A glycine, the one residue with no side chain, sits amid prolines and threonines in a loop of our target, the bacterial flagellar hook-length control protein FliK. Our binder is a nanobody of 124 residues.

The target sequence: MALRLSTGLRNMLLGTSSFKTIMQNGVIRIFPGVQPASADDGEGASPLLEITVSSGAFTPGTPTNGLNFAAPSAGACAKASGEVWSGAATTSGTAGWFRFYANDRTAGADTSHARFDGSVSTSGAQLNMSSTAITAGATTTIDSFVVTMPAS

The starting nanobody: EVQLVESGGGLVQPGGSLRLSCAASGRTDGLLFMGWYRQAPGKGRELVAGIVIFLGATGYADSVKGRFTISRDNAKNTLYLQMNSLRPEDTAVYYCAFRGGDPDSPDDDYVEYWGQGTLVTVSS

Every structure and binding effect here is computed, and none is measured. Residues are numbered sequentially along each chain, without an antibody numbering scheme. All swaps are in the nanobody, and each mutant is compared with the baseline, the best design so far.

The starting nanobody has no reliable placement on FliK, so its CDR2 residue Gly59 has no contacts to assign. What does adding an aromatic ring, G59F, do?

Prediction: The mutant is about level with the baseline and is set aside. Its placement is still uncertain, leaving no contacts to interpret.

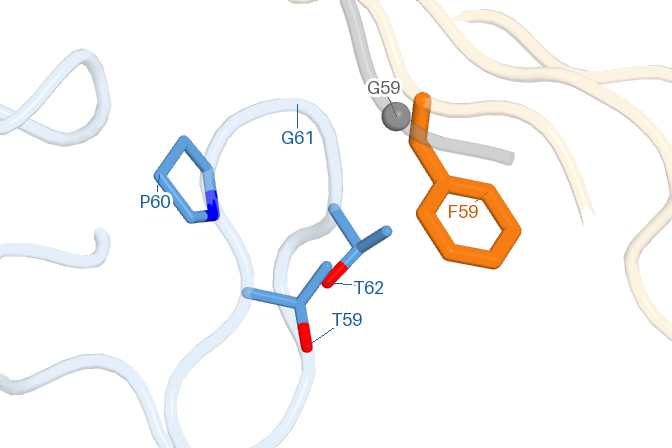
G59F is shown with the old residue in gray, the new side chain in orange, and target Thr59, Pro60, Gly61 and Thr62 in blue. The close-ups each come from a single predicted structure, whose polar contacts are dashed; the discussion ignores those that don't recur across predictions.

Leu32 in CDR1 likewise has no defined partner. What if L32E trades its hydrocarbon for a negative charge?

Prediction: Predicted affinity decreases, and Leu32 stays. Neither design docks convincingly, so contacts cannot tell us why.

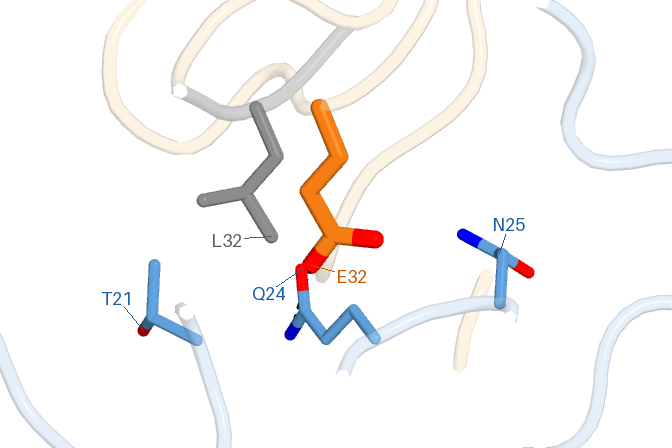
L32E appears beside target Thr21, Gln24 and Asn25.

I51L only moves a branch along the side chain of Ile51, another CDR2 residue without an assigned contact. How does this mutant fare?

Prediction: It comes out ahead and becomes the baseline. The nanobody now has a defined pose, in which its Leu51 makes a backbone-to-backbone hydrogen bond with target Gly61. The side chain's role is probably indirect: moving the branch away from the main chain may let CDR2 settle against the target loop.

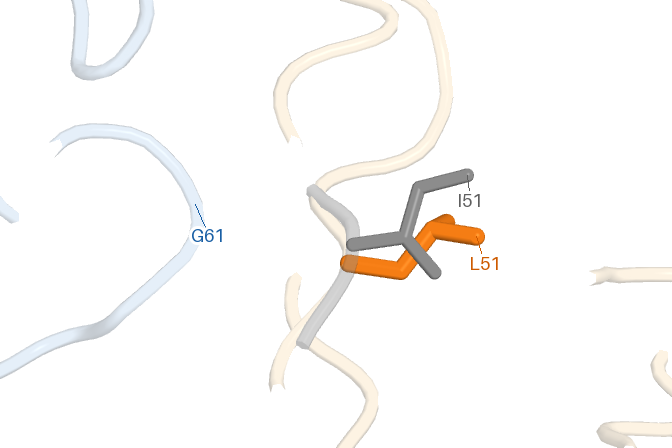
I51L is shown with target Gly61.

In this pose, Gly30 of CDR1 just grazes target Thr21. What follows when G30N gives it an amide side chain?

Prediction: The mutant is expected to be a weaker binder, so Gly30 remains. The docking becomes uncertain again, perhaps because CDR1 needs a backbone shape that glycine adopts more easily.

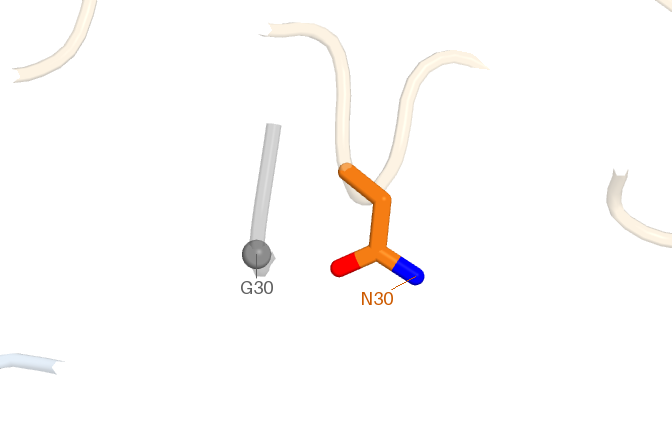
G30N is shown with no target residue near enough to draw.

The nanobody's Phe33 rests on target Thr62 and Pro63, while its Leu55 lies against target Met12, Ala102, Asn103 and Asp104. What do you expect from F33S/L55Y, which removes one ring and adds another?

Prediction: Predicted affinity increases greatly, and both swaps enter the baseline. Ser33 still meets target Pro63, while Tyr55 packs against target Met12 and Ile22 and hydrogen-bonds to the latter's backbone. The framework joins in, with Tyr37 bonding to target Thr64 and Leu47 covering target Thr59 and Thr64. Meanwhile, the nanobody's Leu32 loses its packing with target Thr21 and Ile22, as does its Val52 with target Gly61. Less bulk at 33 and a new hydroxyl at 55 plausibly let the nanobody reseat, though this mutant alone cannot divide the credit.

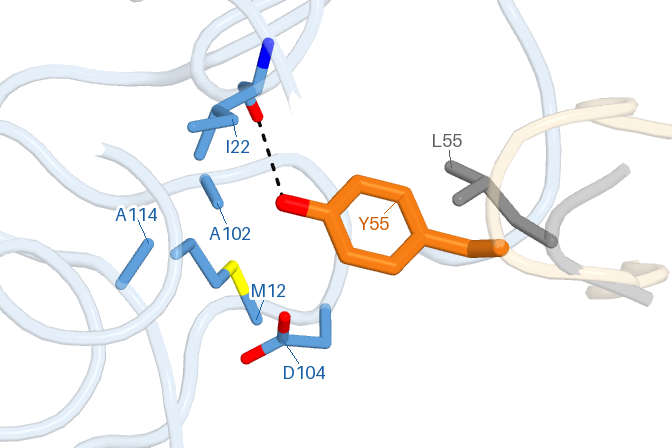
L55Y is shown among target Met12, Ile22, Ala102, Asp104 and Ala114, with the old binder laid onto the new pose.

Thr58 of CDR2 lightly brushes target Pro60 and Gly61. What comes of trimming it with T58A?

Prediction: Predicted affinity hardly moves, and the baseline stands. Ala58 still brushes target Gly61, and packing appears between binder Val52 and target Pro63 and between binder Tyr55 and target Asn103. The threonine side chain seems to contribute little.

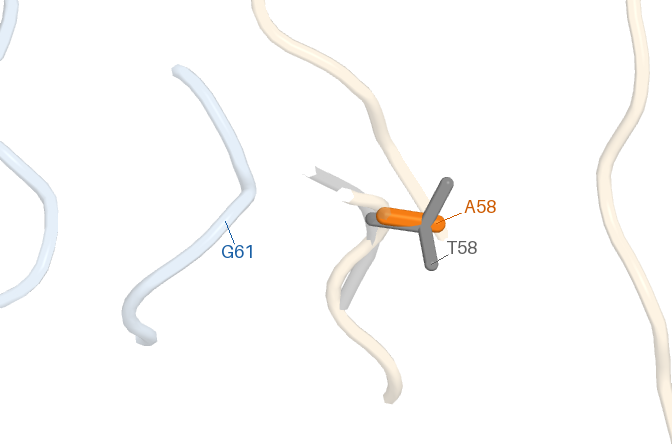
T58A appears next to target Gly61.

In CDR1, Leu32 only just reaches target Gln24, and Ser33 sits on target Pro63. How does L32F/S33D compare?

Prediction: It falls far behind and is dropped. Yet Phe32 packs against target Gln24, and Asp33 keeps target Pro63 while hydrogen-bonding to target Asn25. Binder Tyr110 also gains target Glu83, although binder Val52 loses target Gln24. The added contacts do not explain the loss. Burying a carboxylate may cost more than one hydrogen bond repays, but either swap could be responsible.

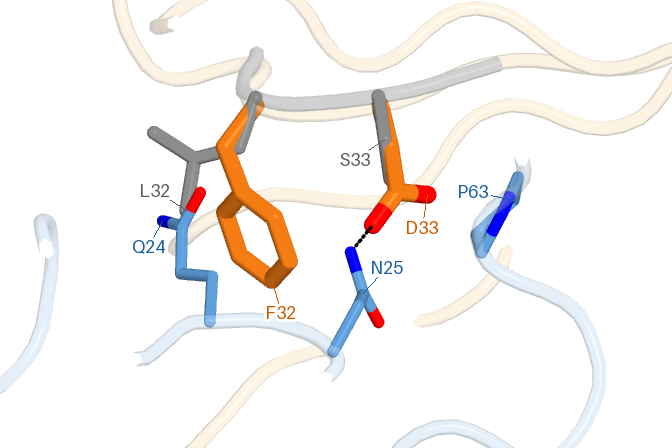
L32F/S33D is shown with target Gln24, Asn25 and Pro63.

Over in CDR3, Asp108 has no steady partner, while Tyr110 leans on target Lys20 and Asn68. Where does D108V/Y110T land?

Prediction: It is far inferior by the score, and neither swap is kept. Val108 skims target Lys20 and Ala71, and Thr110 scarcely reaches that lysine. Binder Tyr55 gains packing with target Ala102, and binder Asp109 bonds to the backbone of target Ala71. Losing the broad ring at 110 is a likely cause, though the lost charge at 108 may also matter.

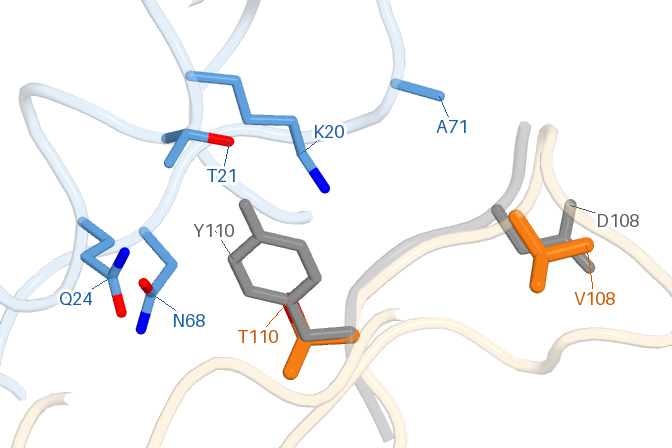
D108V/Y110T appears with target Lys20, Thr21, Gln24, Asn68 and Ala71.

Arg99 of CDR3 hydrogen-bonds to target Asn25 and lies against target Pro63. What happens when R99Q makes it shorter and neutral?

Prediction: This mutant is expected to be a stronger binder and takes over as the baseline. Gln99 keeps the bond to target Asn25 without the proline contact, and binder Val52 regains its packing with target Gly61. An amide may satisfy the same partner without the cost of drawing a bulky, charged group out of water.

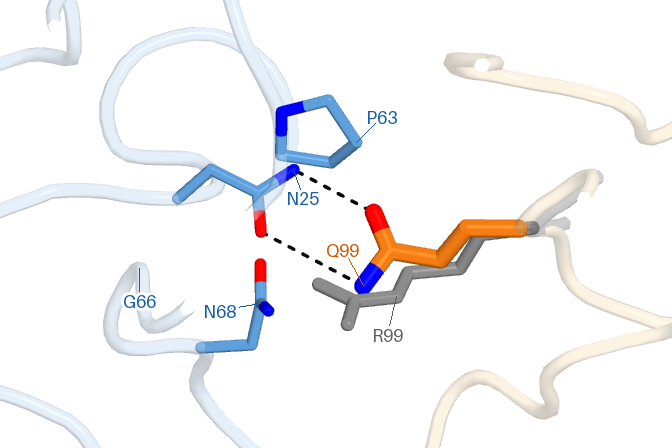
R99Q is shown with target Asn25, Pro63, Gly66 and Asn68.

The nanobody's Ser33 still sits on target Pro63. What if S33F restores the original ring in these new surroundings?

Prediction: Predicted affinity decreases sharply, so serine stays. The mutant has no dependable pose. This isolates position 33 and suggests that the present arrangement leaves too little room for phenylalanine, even though an earlier one accommodated it.

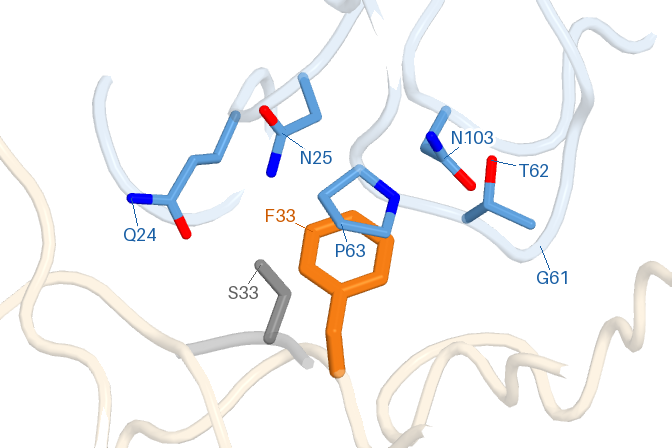
S33F appears among target Gln24, Asn25, Gly61, Thr62, Pro63 and Asn103.

Tyr55 of CDR2 hydrogen-bonds to the backbone of target Ile22. What is the effect of Y55F, which removes only its hydroxyl?

Prediction: The mutant comes out behind, and tyrosine is retained. Phe55 lacks the bond and rests instead on target Ala102 and Asn103. The hydroxyl probably anchors the ring to the target helix in a way that packing alone does not.

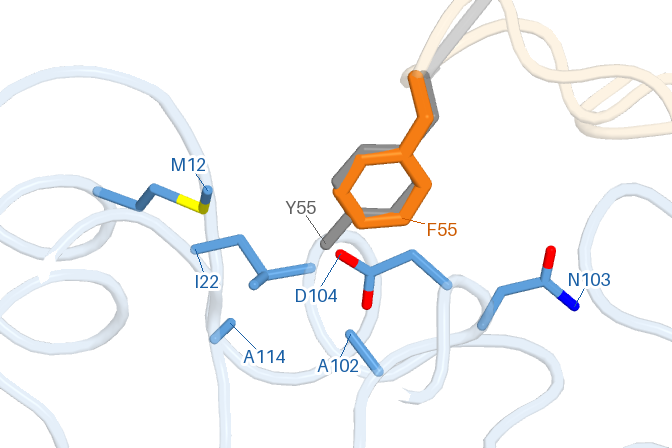
Y55F is shown with target Met12, Ile22, Ala102, Asn103, Asp104 and Ala114.

Binder Ser33 contacts target Pro63, and binder Asp108 now grazes target Lys20. How does S33G/D108Q do, taking away a side chain at one and a charge at the other?

Prediction: It roughly ties, leaving the baseline unchanged. Gly33 has only a faint contact with target Pro63, as Gln108 does with target Lys20. Binder Leu32 replaces Val52 against target Gln24, while that valine gains packing with target Pro63 and a backbone bond with target Gly61. Neither the serine hydroxyl nor the charge looks essential, although the swaps could offset each other.

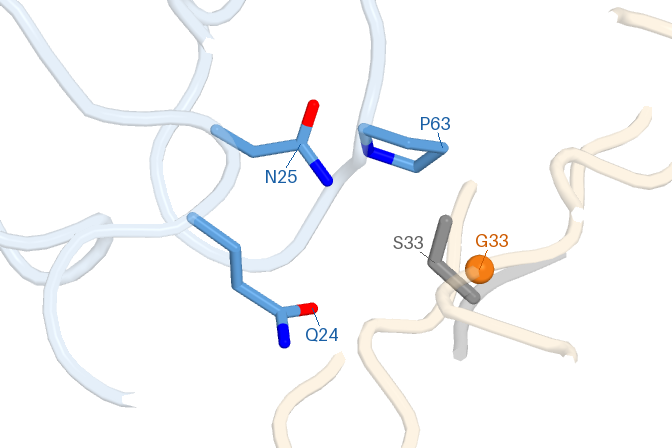
S33G appears with target Gln24, Asn25 and Pro63.

Back in CDR2, Thr58 brushes target Pro60 and Gly61, and Gly59 shares a backbone hydrogen bond with that same target glycine. What does enlarging both with T58L/G59N do?

Prediction: A much weaker binder is expected, and the pair is discarded. No clear docking survives. A side chain at 59 may disturb the close backbone pairing, or leucine may crowd the loop. The neutral result for G59F is no contradiction, since that baseline had no settled pose to lose.

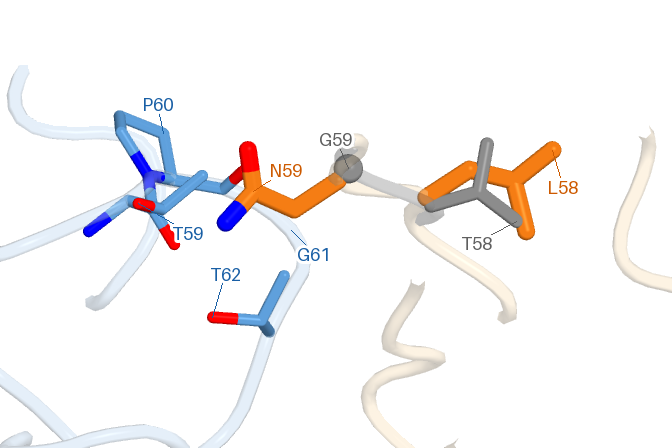
T58L/G59N is laid onto the earlier design's pose beside target Thr59, Pro60, Gly61 and Thr62.

Phe54 of CDR2 lies across target Thr16, Ser17, Thr21 and Ile22. What about F54V, smaller but still hydrophobic?

Prediction: The mutant trails by a wide margin, and Phe54 stays. The nanobody can no longer be placed with confidence. Valine is probably too short to span the patch that the flat ring covers.

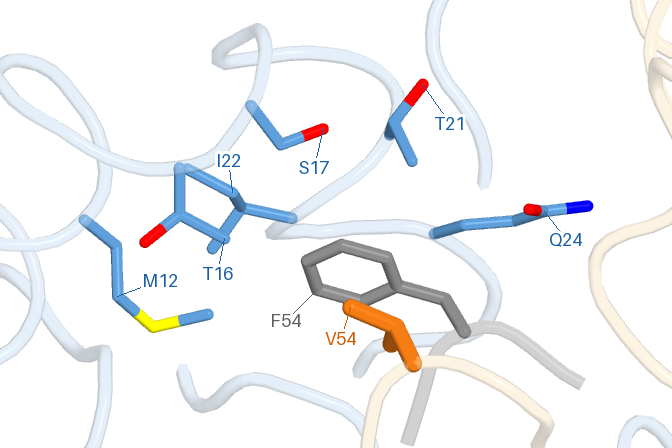
F54V is shown with target Met12, Thr16, Ser17, Thr21, Ile22 and Gln24.

The nanobody's Leu51 bonds to target Gly61 through its backbone. How does an aromatic side chain, L51F, compare?

Prediction: The score barely separates them, so leucine is kept. Phe51 makes the same backbone bond. Leucine and phenylalanine both lack isoleucine's branch at the beta carbon, which fits the idea that branching matters more here than size.

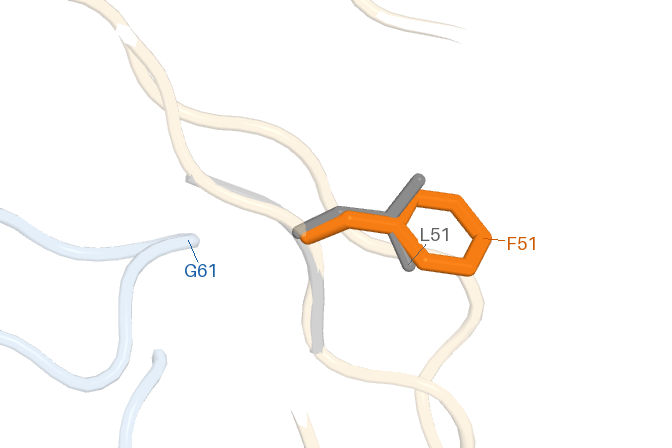
L51F appears beside target Gly61.

Binder Ser33 rests on target Pro63. Asp109 of CDR3 packs against target Ala80 and hydrogen-bonds to the target's Ser81 side chain and Ser81 and Gly82 backbone. What do you expect of S33L/D109G?

Prediction: Predicted affinity decreases steeply, and the baseline holds. The pose becomes unreliable. Leucine may crowd position 33, as phenylalanine seems to, while glycine removes the carboxylate at 109, but the two effects cannot be separated.

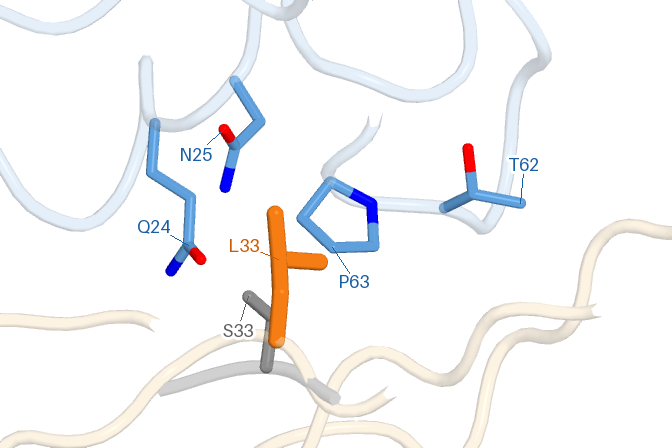
S33L is laid onto the earlier design's pose with target Gln24, Asn25, Thr62 and Pro63.

The best design overall carries F33S/I51L/L55Y/R99Q. It is far superior to the start by the score, and its modelled interface is confident.

Its sequence: EVQLVESGGGLVQPGGSLRLSCAASGRTDGLLSMGWYRQAPGKGRELVAGLVIFYGATGYADSVKGRFTISRDNAKNTLYLQMNSLRPEDTAVYYCAFQGGDPDSPDDDYVEYWGQGTLVTVSS

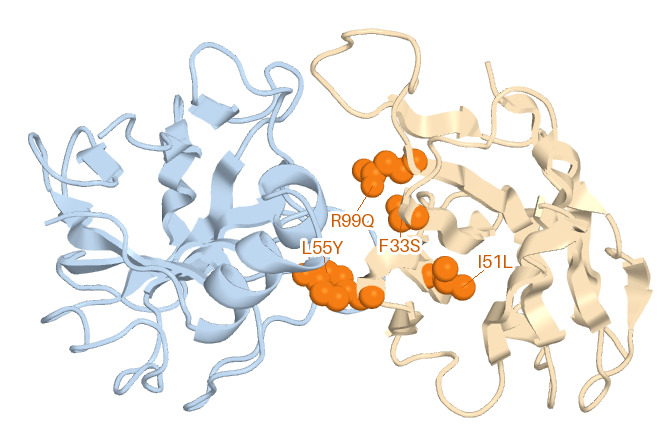
The whole final complex shows the target in pale blue, the binder in pale orange, and the side chains that differ from the start as orange spheres.

So what does FliK want from a binder? The predictions favor a close approach to the target loop from Thr59 to Thr64. Nanobody positions 51 and 59 bond to target Gly61 through their backbones, with leucine or phenylalanine suiting 51 and glycine retained at 59. The nanobody's Tyr37, Leu47 and Val52 also line this loop, though no swap tests them. Opposite target Pro63, position 33 does best when small and neutral, as serine or perhaps glycine.

Against the target's helices, the predictions favor aromatic rings: the nanobody's Phe54 for its breadth, Tyr55 for its hydroxyl, and probably Tyr110. Neutral Gln99 is preferred to arginine as the partner of target Asn25, and binder Asp109 appears worth keeping for its bonds to target Ser81 and Gly82.

In the nanobody, they argue against a ring at 33, isoleucine at 51, asparagine at 30, shrinking 54 or removing the hydroxyl at 55. Paired swaps add more tentative warnings against leucine or aspartate at 33 and added bulk at 58 and 59. Extra contacts alone do not raise predicted affinity at this site, where leaving room for the two backbones to meet seems to count for more.